The target was a sulfide:quinone oxidoreductase from Pseudomonadota: MDIRPLDEALSASPQIAPEDLPAIAAQGFRSVISNRPDGEEPGQPSAEDLRQAAEAAGLAFAHVPVVGGAISDQDVADFREALANLPQPVFGFCRTGTRTTTLWALANAGAQTPENLIARAKSAGYDLGALRPRLEGAAS

The starting design was a helical minibinder of 88 residues: MSEREKEVKKLLEELEKEEDDKKVIKLIIEIHKLEYYKELMEVLVEKYPKYKEELEDLRNEGKEEKYEDGLEVLLAQFVYELKQRAKR

Folding the sequences together gives this model.
Amino acid sequence: MDIRPLDEALSASPQIAPEDLPAIAAQGFRSVISNRPDGEEPGQPSAEDLRQAAEAAGLAFAHVPVVGGAISDQDVADFREALANLPQPVFGFCRTGTRTTTLWALANAGAQTPENLIARAKSAGYDLGALRPRLEGAAS
Amino acid sequence: MSEREKEVKKLLEELEKEEDDKKVIKLIIEIHKLEYYKELMEVLVEKYPKYKEELEDLRNEGKEEKYEDGLEVLLAQFVYELKQRAKR
């Protein structure tokens, strides 16, 4: 398991398997959010299988699928709303964790500077530098 | 050639010729869902040379996995810019 903290409320991760959910709960997470659409790769666990495994481990689950290269403002709004309704701390994932981290940065753009958001993402292993103009626009 | 490869090739050919920003955005999303990131960016660099330098920077990092992640972030910015232009 590859856990990459973004802030106190959310950590990002690459794709997980249903077998990982008990260990995620044991780490103290209260919820799981998936940003990965079903069917992206052969053998990819479905969101429904992950939801069942999460709930069996006592974790709340939300599925907010986004296409990484096409994250809309509505996607960001949906992600923010899902996070507001999930008990914290939240374990978020997609294929590599990049979409979750991008959504996190865009959702927080009004509360933190683009420089701080990019630096936090980089500390977690995600380079959001190319997104700076959009983060600047969202902060206004 | 697989069915998926045939679909992607058709979409890429359509993308090369399409001039309507809203239709371009739809094609980008379709191709991205099929995970042909390199092929998608090669077409986009030709249509929109503005991103050529950023693509070359990603390529020079030397790690294929990091290249795919960087492309995803770059596409998120690129599609946003197209949507702003389409609103005009």

The site had three parts. The target's loop from Val67 to Ala70, with two glycines in its middle, lay against binder helices 2 and 5. The target's Arg95, Thr96 and Arg99 met acidic residues early in helix 5, and its Leu128, Leu131, Pro133 and Arg134 received the later turns. All structures and binding outcomes described here came from computation, not experiment.

The first step put lysine in place of the binder's Arg4, tyrosine in place of Glu35 and alanine in place of Tyr80. Predicted binding was weaker. The variant could not be placed reliably, so its contacts were unknown. Tyr80 had rested on the target's Arg134, which a methyl group would probably cover poorly, and the start remained the working design.

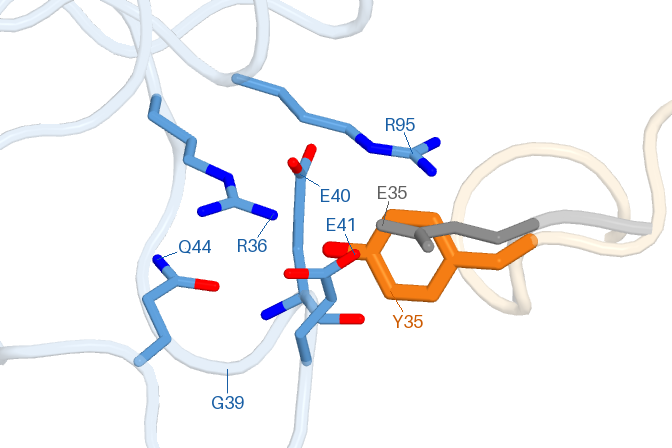
Tyrosine (orange) in place of Glu35 (gray), overlaid on the earlier pose, near target residues Glu40, Glu41 and Arg95 (blue). These views use one predicted model apiece and draw its polar contacts as dashes; the text follows the consensus of the predictions, so the two can differ.

Next came serine in place of Asp20, lysine in place of Ile25 and arginine in place of Gln77. This variant was predicted to bind much more tightly. Lys25 reached the target where isoleucine had not, lying against Ala70 and forming a salt bridge with Asp75, while binder Ile28 settled onto the glycine loop. Arg77 kept only the target's Pro133 among glutamine's partners, and Ser20 made no lasting contact. No swap could be credited alone, and all three entered the working design.

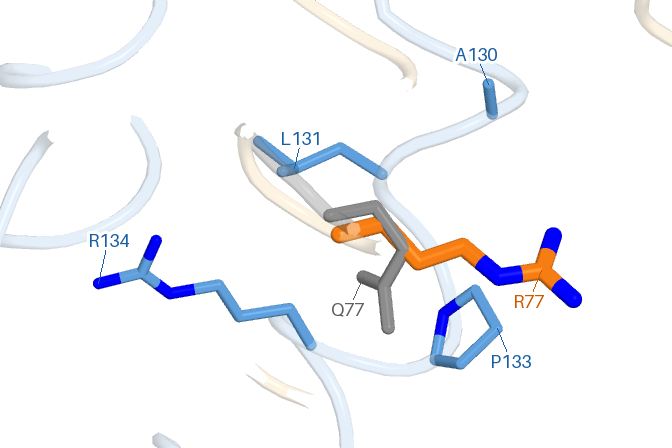
Arginine in place of Gln77, near target residues Leu131, Pro133 and Arg134.

With isoleucine in place of both Lys25 and Asp69, and tyrosine in place of Glu72, the modelled interaction got much weaker. No dependable pose emerged. Asp69 had paired with the target's Arg95 and hydrogen-bonded to Thr96 and Thr98, a polar patch that may suit hydrophobic bulk badly.

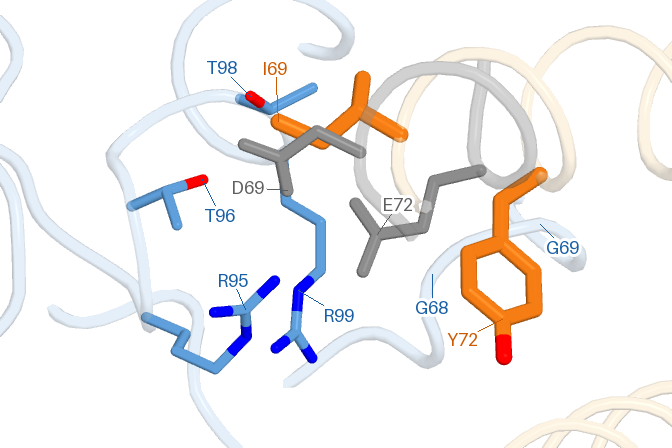
Isoleucine in place of Asp69 and tyrosine in place of Glu72, overlaid on the earlier pose, near target residues Arg95, Thr96 and Arg99.

Isoleucine in place of Lys25, lysine in place of Glu72 and proline in place of Glu81 were predicted to be very damaging. The binder's position became uncertain. Proline may have distorted helix 5, or Lys72 may have repelled the target's Arg99.

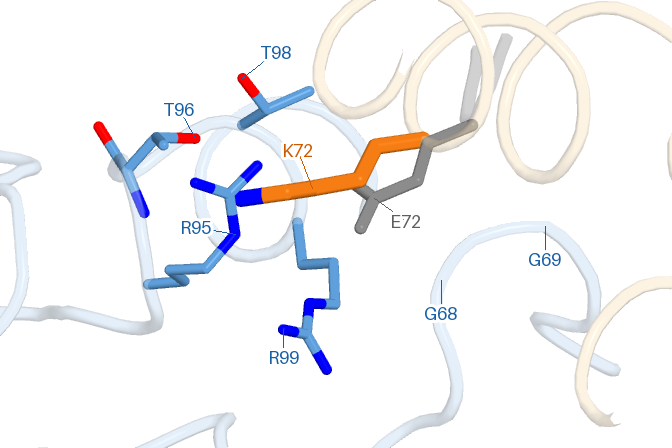
Lysine in place of Glu72, overlaid on the earlier pose, near target residues Gly68 and Arg99.

Another step put serine in place of Glu54, glutamine in place of Glu65 and asparagine in place of Leu75. Predicted binding was far weaker. Ser54 left the target's Ala130, and Gln65 gained its Thr96. Asn75 still touched the target's Gly69, but a polar amide may cover that backbone less favorably than leucine.

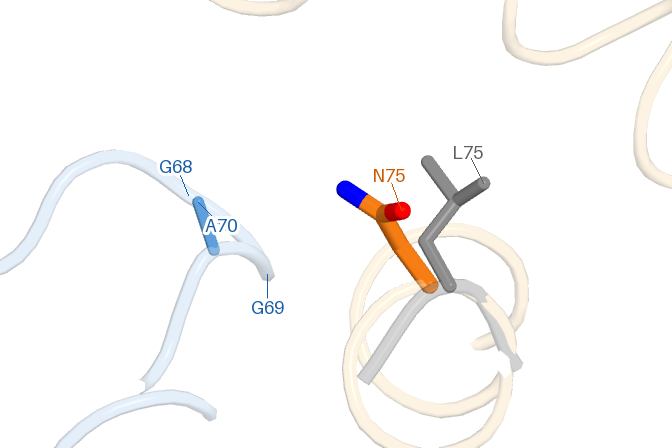
Asparagine in place of Leu75, near target residues Gly68, Gly69 and Ala70.

Glutamate in place of Val24 and isoleucine in place of Ala76 were predicted to be very harmful. Glu24 found no stable partner. Ile76 touched the target's Gly69, Ile71 and Leu131 but lost alanine's backbone hydrogen bond to Arg134. The extra bulk may have unseated the helix even as it added contacts.

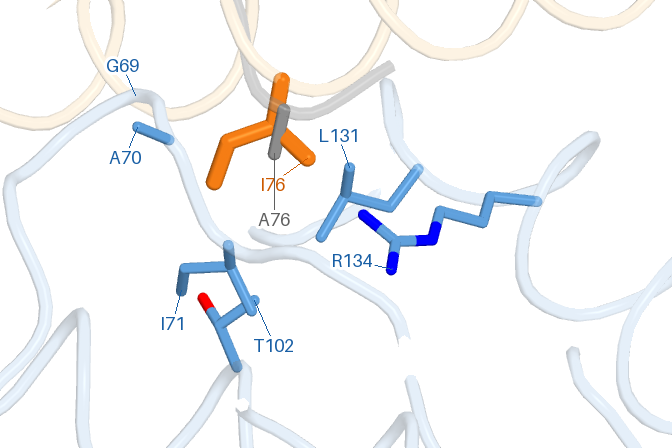
Isoleucine in place of Ala76, near target residues Gly69, Ile71, Leu131 and Arg134.

A variant with serine in place of Ile28, tyrosine in place of Asp69 and tryptophan in place of Ala76 was predicted to bind much more weakly. It had no trustworthy placement. Plausibly, serine could not cover the glycine loop as isoleucine had, while the two aromatic side chains crowded helix 5 away from the target.

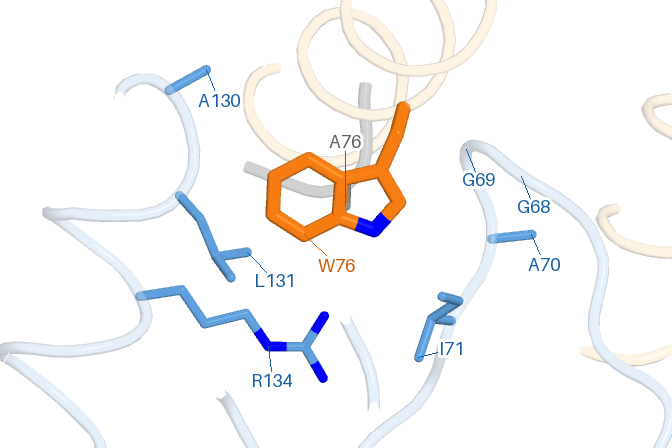
Tryptophan in place of Ala76, with target residues Gly69, Ile71 and Arg134.

Isoleucine in place of Val73 and asparagine in place of Tyr80 made the modelled interaction far weaker. The new contacts could not be established. Val73 had nestled against the target's Leu128 and Leu131, so crowding there or losing the ring on its Arg134 could have been responsible.

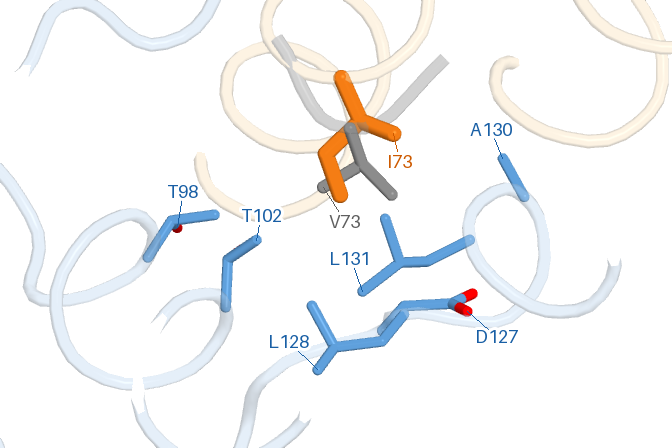
Isoleucine in place of Val73, with target residues Leu128 and Leu131.

The next step placed methionine in place of Leu74, threonine in place of Tyr80 and phenylalanine in place of Glu81. Predicted binding was much weaker, and the pose was unresolved. Leu74 had touched the target's Ala130, and Glu81 had grazed its Pro133. Removing Tyr80 had again coincided with an uncertain pose, though always alongside other swaps.

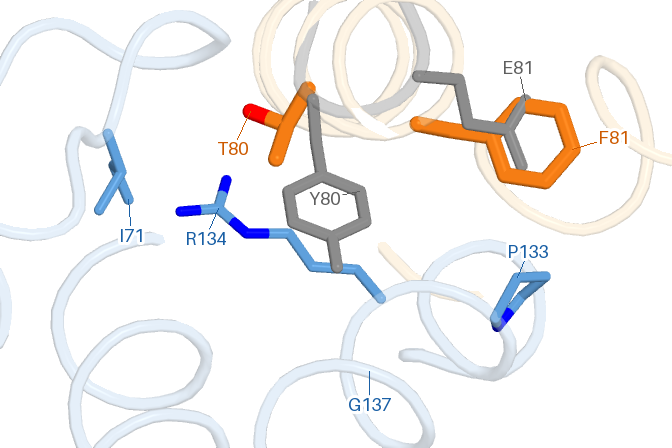
Threonine in place of Tyr80 and phenylalanine in place of Glu81, overlaid on the earlier pose, near target residues Pro133 and Arg134.

Leucine in place of Glu65 with phenylalanine in place of Ala76 was predicted to be highly damaging. No reliable complex resulted. Since Glu65 had only brushed the target's Arg95 and Thr96, bulk at binder position 76 seemed the likelier cause.

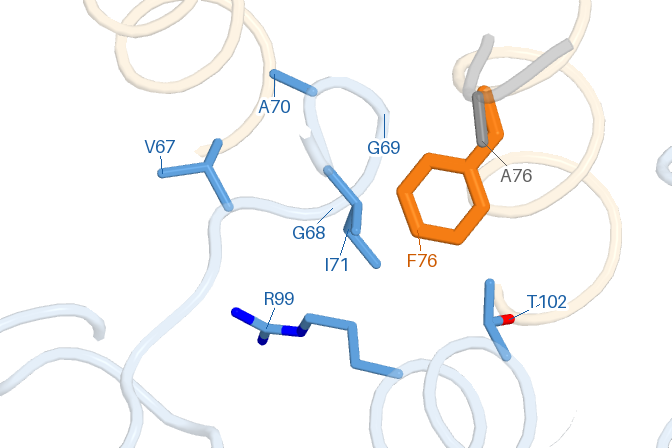
Phenylalanine in place of Ala76, with target residues Gly69, Ile71 and Thr102.

Aspartate in place of Glu54 and serine in place of Asp69 were predicted to be tolerated, with little change. Asp54 stayed on the target's Ala130. Ser69 touched its Thr98 but gave up the salt bridge and hydrogen bonds, suggesting that these were dispensable, perhaps because water competes for such groups. The working design was kept.

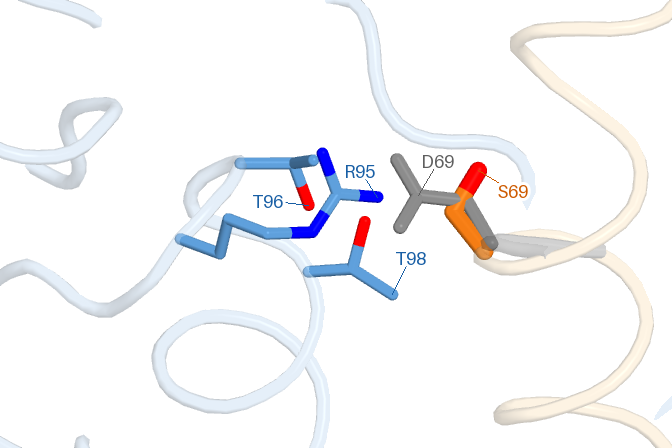
Serine in place of Asp69, near target residues Arg95, Thr96 and Thr98.

With aspartate in place of Lys38 and methionine in place of Leu75, the binder was predicted to bind more weakly. Position 38 remained off the interface, and Met75 still met the target's Gly69. Binder Glu54 lost the target's Ala130 while Tyr80 gained its Asp73, so the contacts gave no clear explanation.

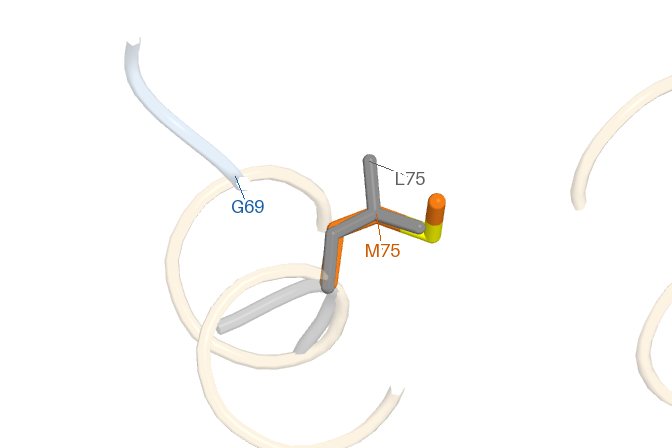
Methionine in place of Leu75, near target residue Gly69.

Then came valine in place of Lys25, glutamate in place of Lys47 and glutamine in place of Arg77. The modelled interaction got much weaker. Val25 traded the target's Ala70 and Asp75 for Val67, and Glu47 made no steady contact. Gln77 regained its hydrogen bond to the target's Arg134 backbone, so richer contacts were a poor guide here. Each swap made the binder more negative, which may have mattered.

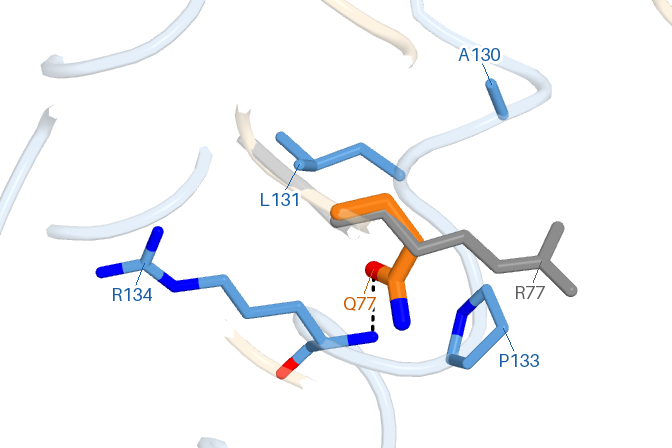
Glutamine in place of Arg77, near target residues Ala130, Leu131, Pro133 and Arg134.

Aspartate in place of Ile28 and valine in place of Glu68 were predicted to be strongly harmful. The binder shifted, Asp28 kept only Val67 of the target's loop, and Val68 lost the salt bridge to the target's Arg95. Pressing a charge against the nonpolar loop was a plausible cost.

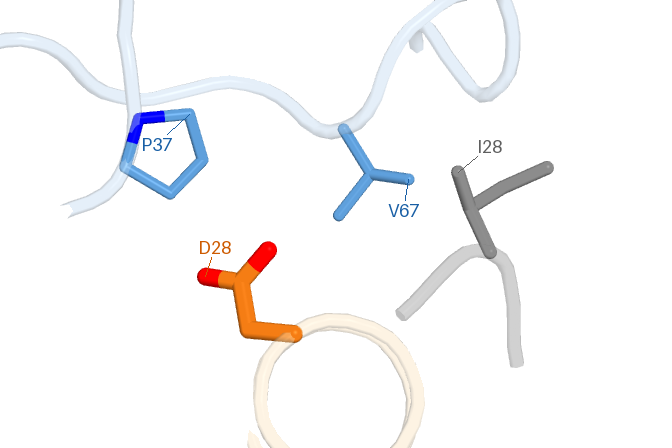
Aspartate in place of Ile28, with the old binder overlaid on the new pose, near target residues Pro37 and Val67.

With leucine in place of Ile28 and glycine in place of Glu72, predicted binding was far weaker. Leu28 reached only the target's Ala70, and Gly72 scarcely met its Gly68. Isoleucine's particular shape may have mattered, though glycine could also have loosened helix 5.

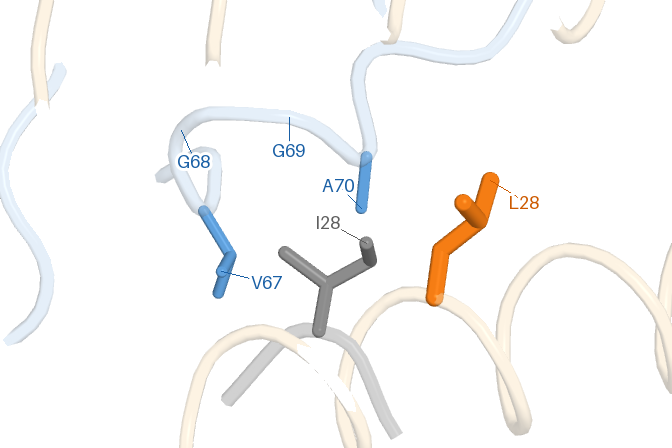
Leucine in place of Ile28, near target residues Val67 to Ala70.

Serine in place of Glu54 and arginine in place of Glu68 were predicted to be advantageous, and both joined the working design. Ser54 stayed against the target's Ala130, and Arg68 lay along its Arg95, replacing a salt bridge with a like charge close to both Arg95 and Arg99. Arginines can stack their flat ends, which might offset repulsion, but the contacts did not clearly explain the gain.

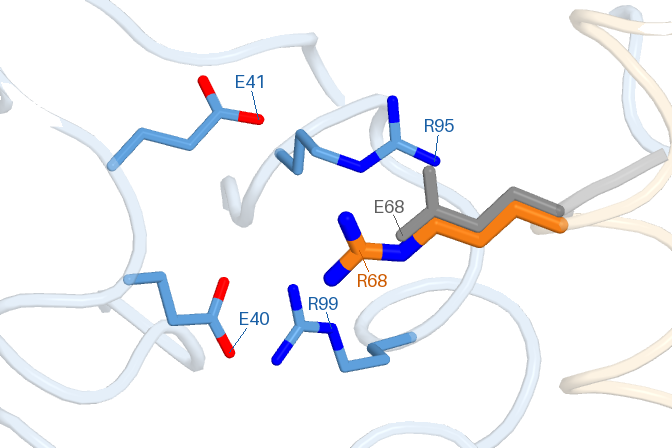
Arginine in place of Glu68, near target residues Glu40, Glu41, Arg95 and Arg99.

Isoleucine in place of both Lys25 and Leu55 was predicted to be harmless, with no real gain, and was not carried forward. Position 55 stayed off the interface. Ile25 exchanged the target's Ala70 and Asp75 for Val67, suggesting that hydrophobic contact could stand in for the salt bridge.

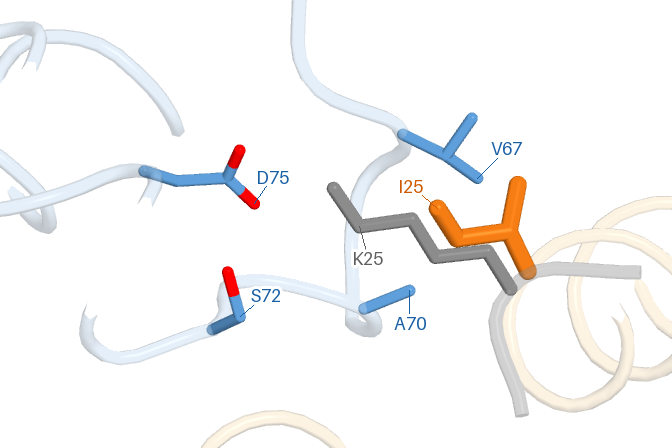
Isoleucine in place of Lys25, near target residues Val67, Ala70 and Asp75.

The best design carried Ser20, Lys25, Ser54, Arg68 and Arg77, had a confidently modelled interface, and was predicted to bind far more tightly than the start: MSEREKEVKKLLEELEKEESDKKVKKLIIEIHKLEYYKELMEVLVEKYPKYKESLEDLRNEGKEEKYRDGLEVLLARFVYELKQRAKR

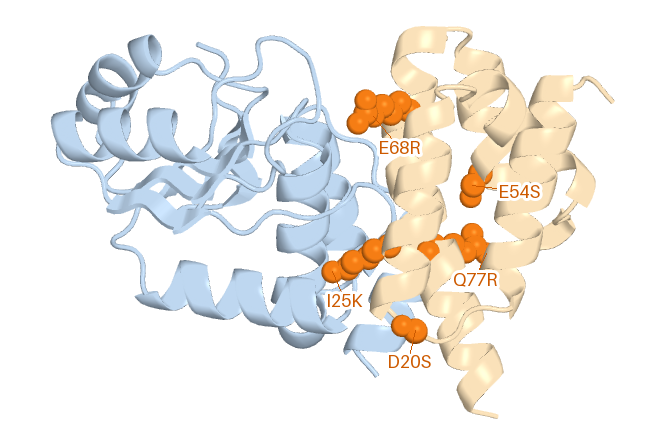
The whole final complex, with the target pale blue, the binder pale orange and side chains that differ from the start as orange spheres.

Because swaps always came in groups, the preferences of single positions remained inferences. At the target's glycine loop, the predictions favored nonpolar cover from binder Ile28 and Leu75, with Glu72 retained and either lysine or isoleucine at position 25. Along the target's stretch from Leu128 to Arg134, they favored the binder's compact Val73 and Ala76, followed by Arg77 and aromatic Tyr80. Near the target's Arg95, they favored arginine at binder position 68, together with Ser54 elsewhere, and accepted a small polar residue, aspartate or serine, at 69. They argued against bulk at 76, a polar or reshaped side chain at 28, losing the ring at 80, and proline or glycine within helix 5.